# Mutating a nanobody against an ABM domain-containing protein

Our target was an ABM domain-containing protein from a Solirubrobacterales bacterium.

Target sequence: MASLVVPAGGVIRVSCATFDPSRLAEVEQMLRDTATYLLPAIKRLNGMLGYYAGASPEGSVVAVSLWDSEDHAKQMASLKKMTVDARKDAEAVGVSPPTIVNHPLAWQI

Starting nanobody, numbered sequentially along the chain: QVQLQESGGGLVQPGGSLRLSCAASGRISSDYSMSWFRQAPGKEREFVAVAFRSSGSIFYADSVQGRFTVSRDDAKNTVYLQMNSLKPEDTAVYYCAIKDYISAGSAKRYWGQGTQVTVSS

Modelled complex:
């Protein structure tokens, strides 16, 4: 069982987009490729507790991150150039513009 | 059809430096990224660095951050990799790659032939 504990006041950041399911393999490769340059910068941010990404066979791709506060989750905006570059690589395989929403933590187990 | 020509590889002692070049020729759109990858014998190819033309961003793998520097000459479609403080684990064939962003939903990727870098005492 994972022992990650998000403190009170923590935030779940969700970035979700869609793609043509027939391109699943390309999207999976894009996720691996972009991680090589994206994750080092994200790991340097304060208060990041976890970062996860995945693509479903149904044509949904998601990045979920956990933060100890909303202020720390907002640091993702300071990576504008990097997120623009990752967006370009995602667009190249047909991934739609994402919807990004921060969710205050309601509970965890 | 893009052709990539790497150069600058060789043998160097630990702590030494090398500068790799990658020149791209042929038809490339106005927007592309140029990357360095490396592959040691029996290992998977790993990312080293990428330079994005439109944003000007340059990113590095953790293993080379602070030791390697990418620069580029956009007029010549050439990217350089300055490798300092070289270590034996940097020994690999270094490949240049370009990703040409043709349109939304489409990109073409091209690979060079590679140049050998060997770090050994």
């Amino acid at each position: 069982m994972a022992s990650l504990v998000v403190p009170a006041g923590g935030v779940i950041r969700v970035s979700c987009a869609t793609f043509d399911p027939s391109r699943l393999a390309e999207v999976e490769q894009m996720l691996r490729d972009t991680a090589t340059y994206l994750l080092p910068a994200i790991k340097r941010l304060n208060g990041m507790l976890g970062y996860y990404a995945g693509a479903s066979p149904e044509g949904s791709v998601v990045a979920v991150s956990l933060w100890d506060s909303e202020d720390h989750a907002k640091q993702m905006a300071s990576l504008k150039k990097m997120t623009v570059d990752a967006r370009k690589d995602a667009e190249a395989v047909g991934v739609s513009p994402p919807t990004i929403v921060n969710h205050p933590l309601a509970w965890q187990i | 059809q893009v052709q990539l020509q790497e150069s600058g590889g060789g043998l160097v002692q630990p702590g030494g430096s090398l500068r790799l070049s990658c020149a791209a020729s042929g038809r490339i759109s106005s927007d592309y990224s140029m990357s360095w990858f490396r592959q040691a014998p029996g290992k998977e190819r790993e990312f080293v660095a990428v330079a994005f033309r439109s944003s000007g961003s340059i990113f590095y793998a953790d293993s080379v951050q602070g030791r390697f520097t990418v620069s580029r000459d956009d007029a010549k479609n050439t990217v350089y990799l300055q490798m300092n403080s070289l270590k034996p684990e940097d020994t690999a064939v270094y490949y240049c790659a370009i990703k040409d962003y043709i349109s939304a939903g489409s990109a073409k990727r091209y690979w060079g032939q590679g140049t050998q870098v060997t770090v050994s005492s």

All structures and outcomes here were computed rather than measured, and real binding may differ.

## Trial 1: Y101W

We begin with Y101W, which was predicted to bind more weakly than the incumbent, our starting design. Tyr101 in CDR3 had rested against the target's Lys88, Asp89 and Ala92 and hydrogen-bonded to Asp89. Tryptophan is bulkier and lacks the hydroxyl. Either might have mattered, but the variant had no reliable pose to inspect.

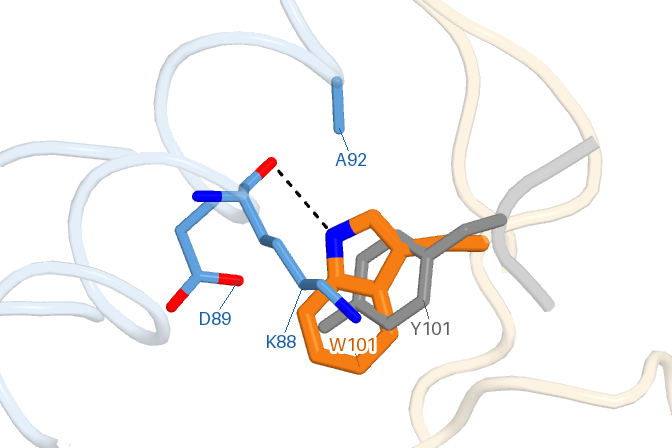
Y101W beside target Lys88, Asp89 and Ala92, with the old side chain gray, the new one orange and target residues blue. Each close-up shows one of several predicted models, with close polar atoms joined by dashes; the text goes by what most predictions agree on, which may be fewer bonds.

## Trial 2: S55I

With S55I, predicted affinity declined from the incumbent's. Ser55 in CDR2 had hydrogen-bonded to the target's Asp85, which an isoleucine side chain cannot do. The complex became uncertain, perhaps because a greasy, branched group suited that carboxylate poorly.

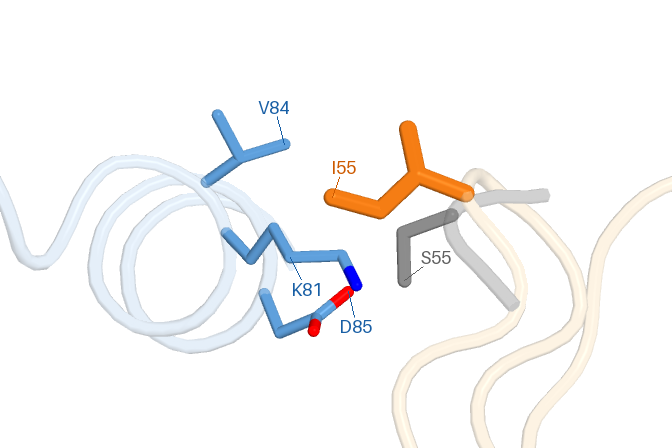
S55I near target Lys81, Val84 and Asp85.

## Trial 3: F52I and A107N

Given F52I and A107N together, the target was expected to find the nanobody a looser partner. Phe52 in CDR2 had lain against the target's Tyr37 and Asp85, while Ala107 in CDR3 grazed target Ala92. No dependable pose emerged, and we could not divide the blame between the mutations.

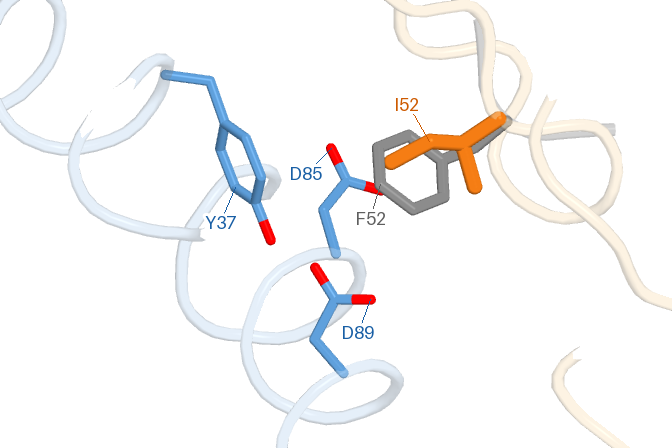
F52I near target Tyr37, Asp85 and Asp89.

## Trial 4: F52K

Next came F52K, predicted to bind about as strongly as the incumbent, which stayed. Lysine kept phenylalanine's contacts with the target's Tyr37 and Asp85 and added a salt bridge to Asp89. The new charge pair may simply have compensated for losing the ring.

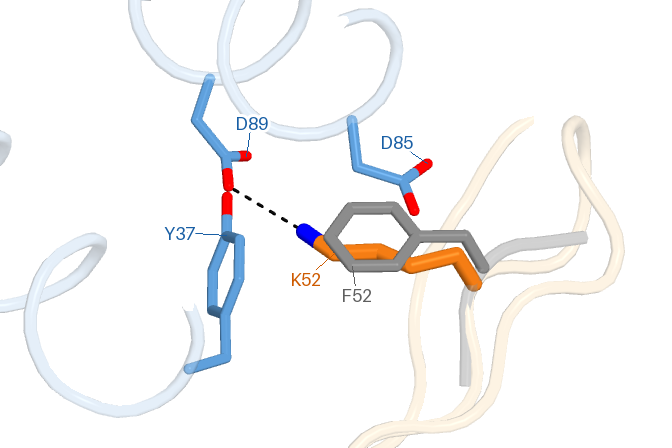
F52K with target Tyr37, Asp85 and Asp89.

## Trial 5: S57D

For S57D, predicted affinity improved, and the variant became the incumbent. Ser57 in CDR2 had hydrogen-bonded to the target's Asp85. Aspartate gave up that bond and sat against both Lys81 and Asp85. Notice that this brought like charges together. The positive Lys81 may have offset the repulsion, but the contacts did not fully explain the gain.

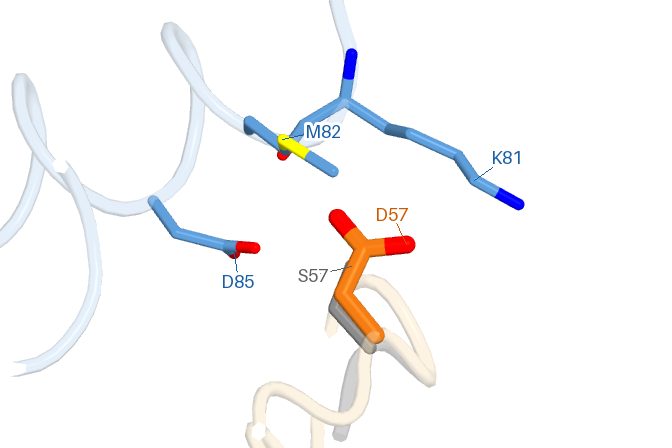
S57D among target Lys81, Met82 and Asp85.

## Trial 6: G105T

With G105T, the target was expected to find a tighter partner, so this mutation was carried forward too. This CDR3 position kept its backbone hydrogen bond to the target's Arg23, lost the one to Glu91's backbone and gained contact with Gly94. Elsewhere, the nanobody's Asp31 stopped nestling against target Lys88. Threonine is less flexible than glycine and may have steadied the loop.

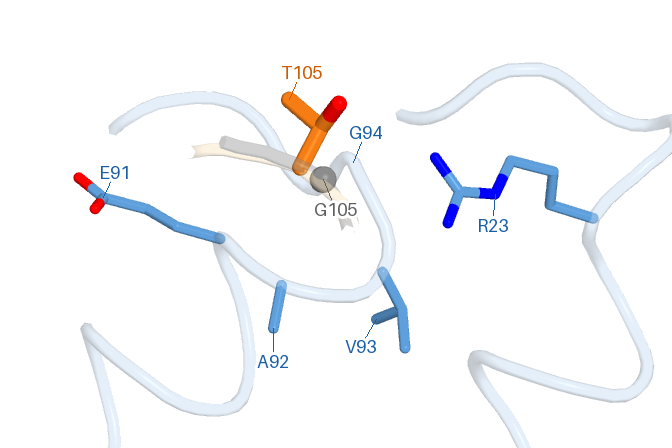
G105T near target Arg23, Glu91, Ala92 and Gly94.

## Trial 7: S55T and T105N

The pair S55T and T105N was predicted to bind far more weakly than the incumbent. Ser55 had bonded to the target's Asp85, and Thr105 had met Arg23 and Gly94. Both replacements were polar and modest in size, yet the nanobody could no longer be placed reliably. Neither mutation could be singled out.

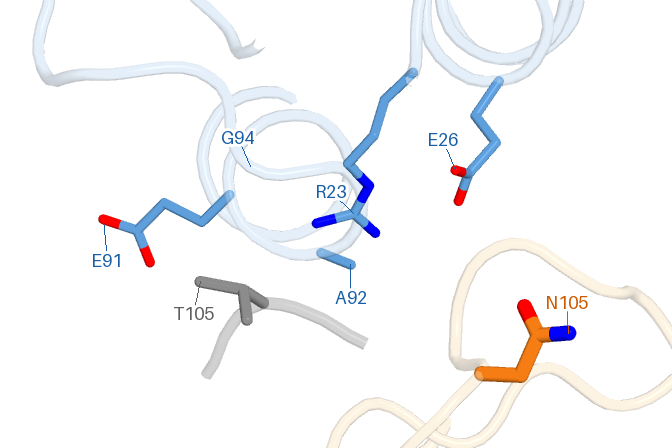
T105N laid onto the earlier design's pose, near target Arg23, Glu91, Ala92 and Gly94.

## Trial 8: A107G

For A107G, predicted affinity fell far below the incumbent's. Ala107 had only brushed the target's Ala92, yet removing its methyl group left the binding mode unresolved. So light a contact hardly explained the loss; glycine may also have made CDR3 too flexible.

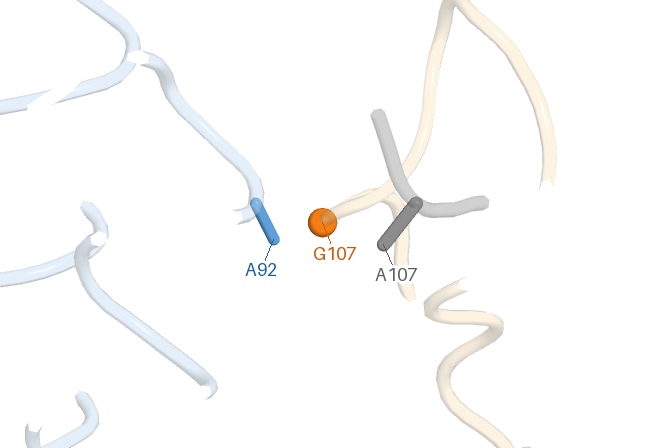
A107G beside target Ala92.

## Trial 9: T105F

Given T105F, the target was expected to find a much looser partner than the incumbent. The backbone hydrogen bond to the target's Arg23 survived, but the contact with Gly94 disappeared. That small change did not account for the drop, though a large ring may have fitted this loop poorly.

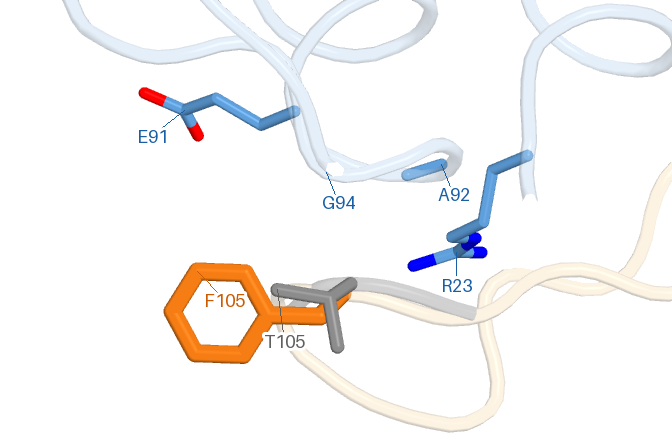
T105F near target Arg23, Glu91, Ala92 and Gly94.

## Trial 10: S54A and Y101M

Together, S54A and Y101M were predicted to bind far more weakly than the incumbent, and gave no trustworthy pose. Ser54 in CDR2 had only skimmed the target's Lys88, whereas Tyr101 had engaged Lys88, Asp89 and Ala92. Losing tyrosine's ring and hydroxyl was the natural suspect, given Y101W, but this trial did not isolate it.

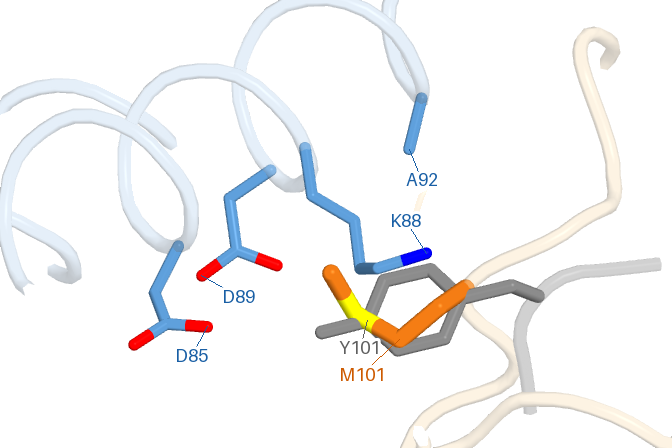
Y101M laid onto the earlier design's pose, near target Asp85, Lys88, Asp89 and Ala92.

## Trial 11: F59Y

F59Y improved predicted affinity and gave us a new incumbent. The ring, in CDR2, stayed against the target's Tyr37, Met82 and Asp85, and the residue now also hydrogen-bonded to Asp85 and to the backbone of Met82. The added hydroxyl apparently found polar partners at no cost to the existing fit.

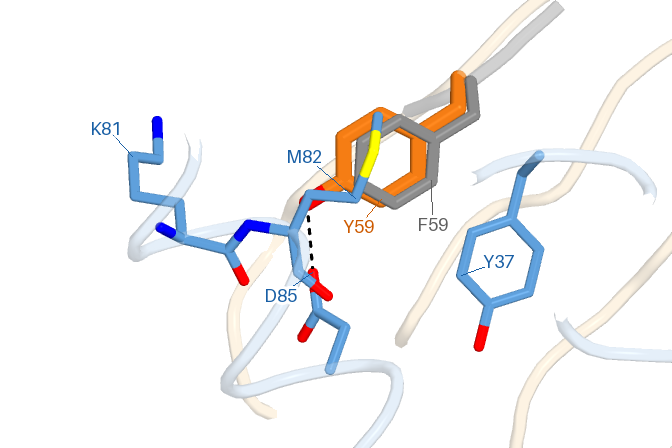
F59Y with target Tyr37, Lys81, Met82 and Asp85.

## Trial 12: K108L

With K108L, the target was expected to find an essentially unchanged partner, and the incumbent stood. Neither lysine nor leucine at this CDR3 position made lasting contact with the target, which probably explained the indifference.

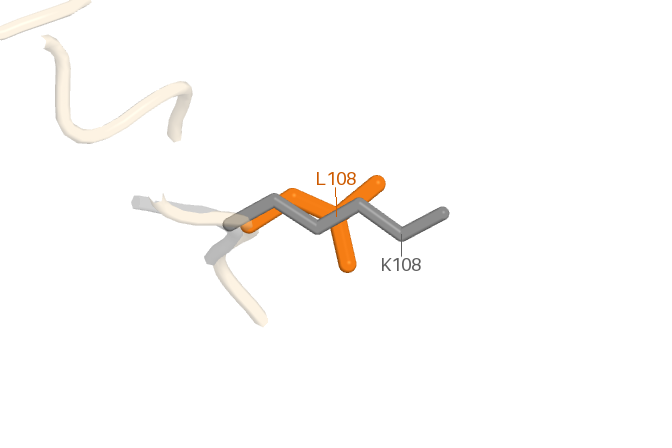
K108L, with no target residue close enough to be drawn.

## Trial 13: A107L and K108L

The combination of A107L and K108L was predicted to bind more strongly than the incumbent, and replaced it. Leu107 settled against the target's Ala92, which alanine had merely grazed, while Leu108 still had no stable contact. The nanobody's Arg109 also gained contact with target Gln29, and its Thr105 lost touch with target Gly94. Since K108L alone had been neutral, the likely contributor was A107L, through fuller hydrophobic contact.

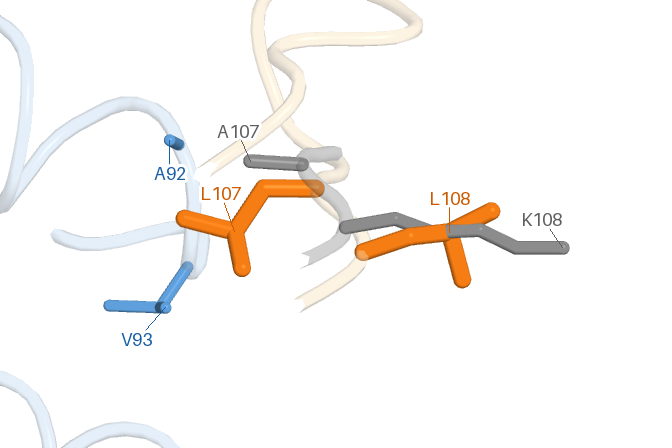
A107L and K108L, with target Ala92 and Val93.

## Trial 14: D57E

For D57E, predicted affinity hardly departed from the incumbent's, so aspartate stayed. The longer glutamate formed a salt bridge with the target's Lys81 and no longer crowded Asp85. That looked like better electrostatics, but the contacts did not tell us why no gain followed.

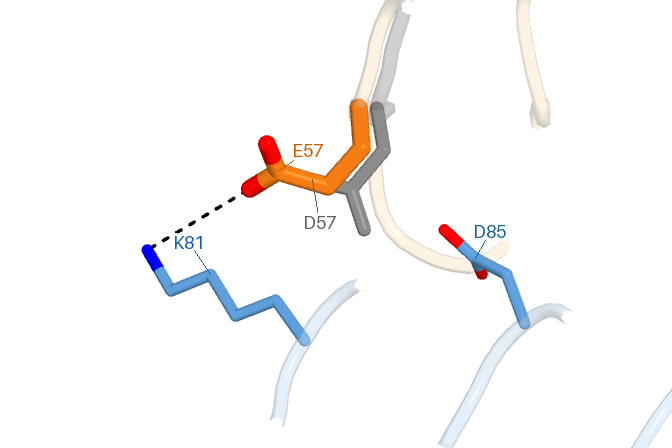
D57E with target Lys81 and Asp85.

## Trial 15: A104N

Given A104N, the target was expected to find much the same partner, and the mutation was not kept. Ala104 in CDR3 had lightly touched the target's Glu91 and Ala92. Asn104 made a backbone-to-backbone hydrogen bond with Ala92, which did not involve its new side chain and apparently added little.

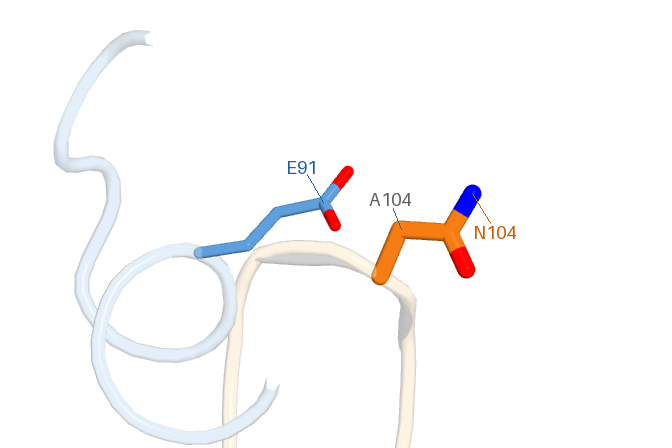
A104N beside target Glu91.

## Trial 16: K99H

K99H was predicted to bind far more weakly than the incumbent. Lys99 in CDR3 had formed a salt bridge with the target's Asp89. Histidine is shorter and mostly uncharged at neutral pH, so it probably could not sustain that pairing, and no convincing complex emerged.

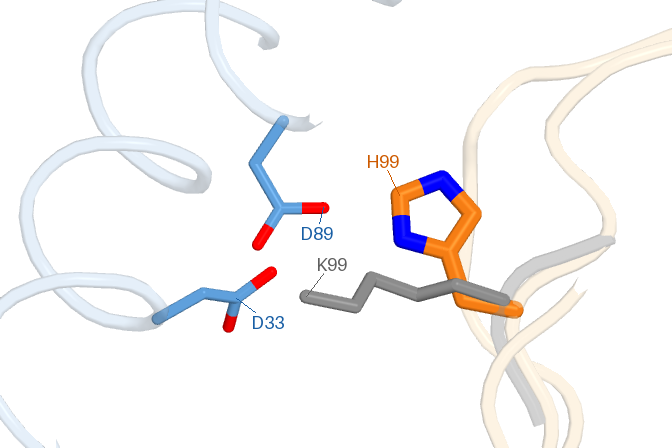
K99H laid onto the earlier design's pose, near target Asp33 and Asp89.

## The design we ended with

The overall best came from trial 13 and carried S57D, F59Y, G105T, A107L and K108L. It was predicted to bind far more strongly than the starting nanobody, with a confidently modelled interface.

Final sequence: QVQLQESGGGLVQPGGSLRLSCAASGRISSDYSMSWFRQAPGKEREFVAVAFRSSGDIYYADSVQGRFTVSRDDAKNTVYLQMNSLKPEDTAVYYCAIKDYISATSLLRYWGQGTQVTVSS

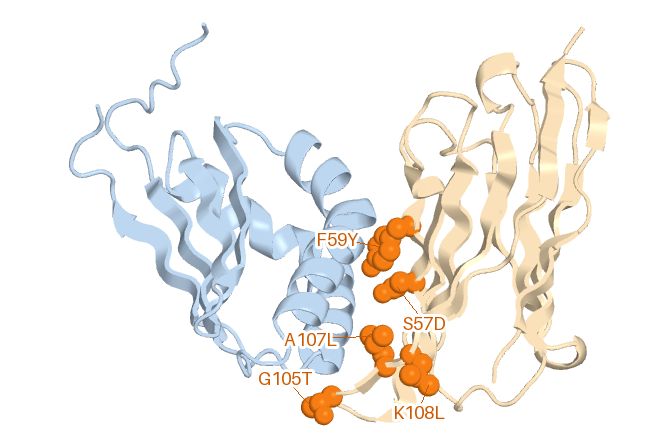
The whole final complex, with the target pale blue, the nanobody pale orange and the side chains that differ from the start as orange spheres.

## What this target wants

The predictions favored a binder covering a mostly helical surface with both rings and polar groups. The nanobody's Phe47, Val50, Phe52 and Tyr59 gathered around target Tyr37, although lysine also served at position 52. Target Asp85 was best met by the hydroxyls of Ser55 and Tyr59, and target Asp89 by the charge of Lys99 and the hydroxyl of Tyr101. The nanobody's Asp31, Asp62 and Arg109 formed salt bridges with target Lys88, Arg44 and Asp33 respectively, though none was tested by mutation.

The predictions also favored either acidic residue at nanobody position 57, beside target Lys81, threonine at 105, near target Arg23, and leucine at 107, against target Ala92. Positions 104 and 108 tolerated the replacements tried.

They argued against isoleucine at 55, histidine at 99, tryptophan at 101, phenylalanine at 105 and glycine at 107. And as F52K and D57E showed, a new salt bridge did not guarantee tighter predicted binding.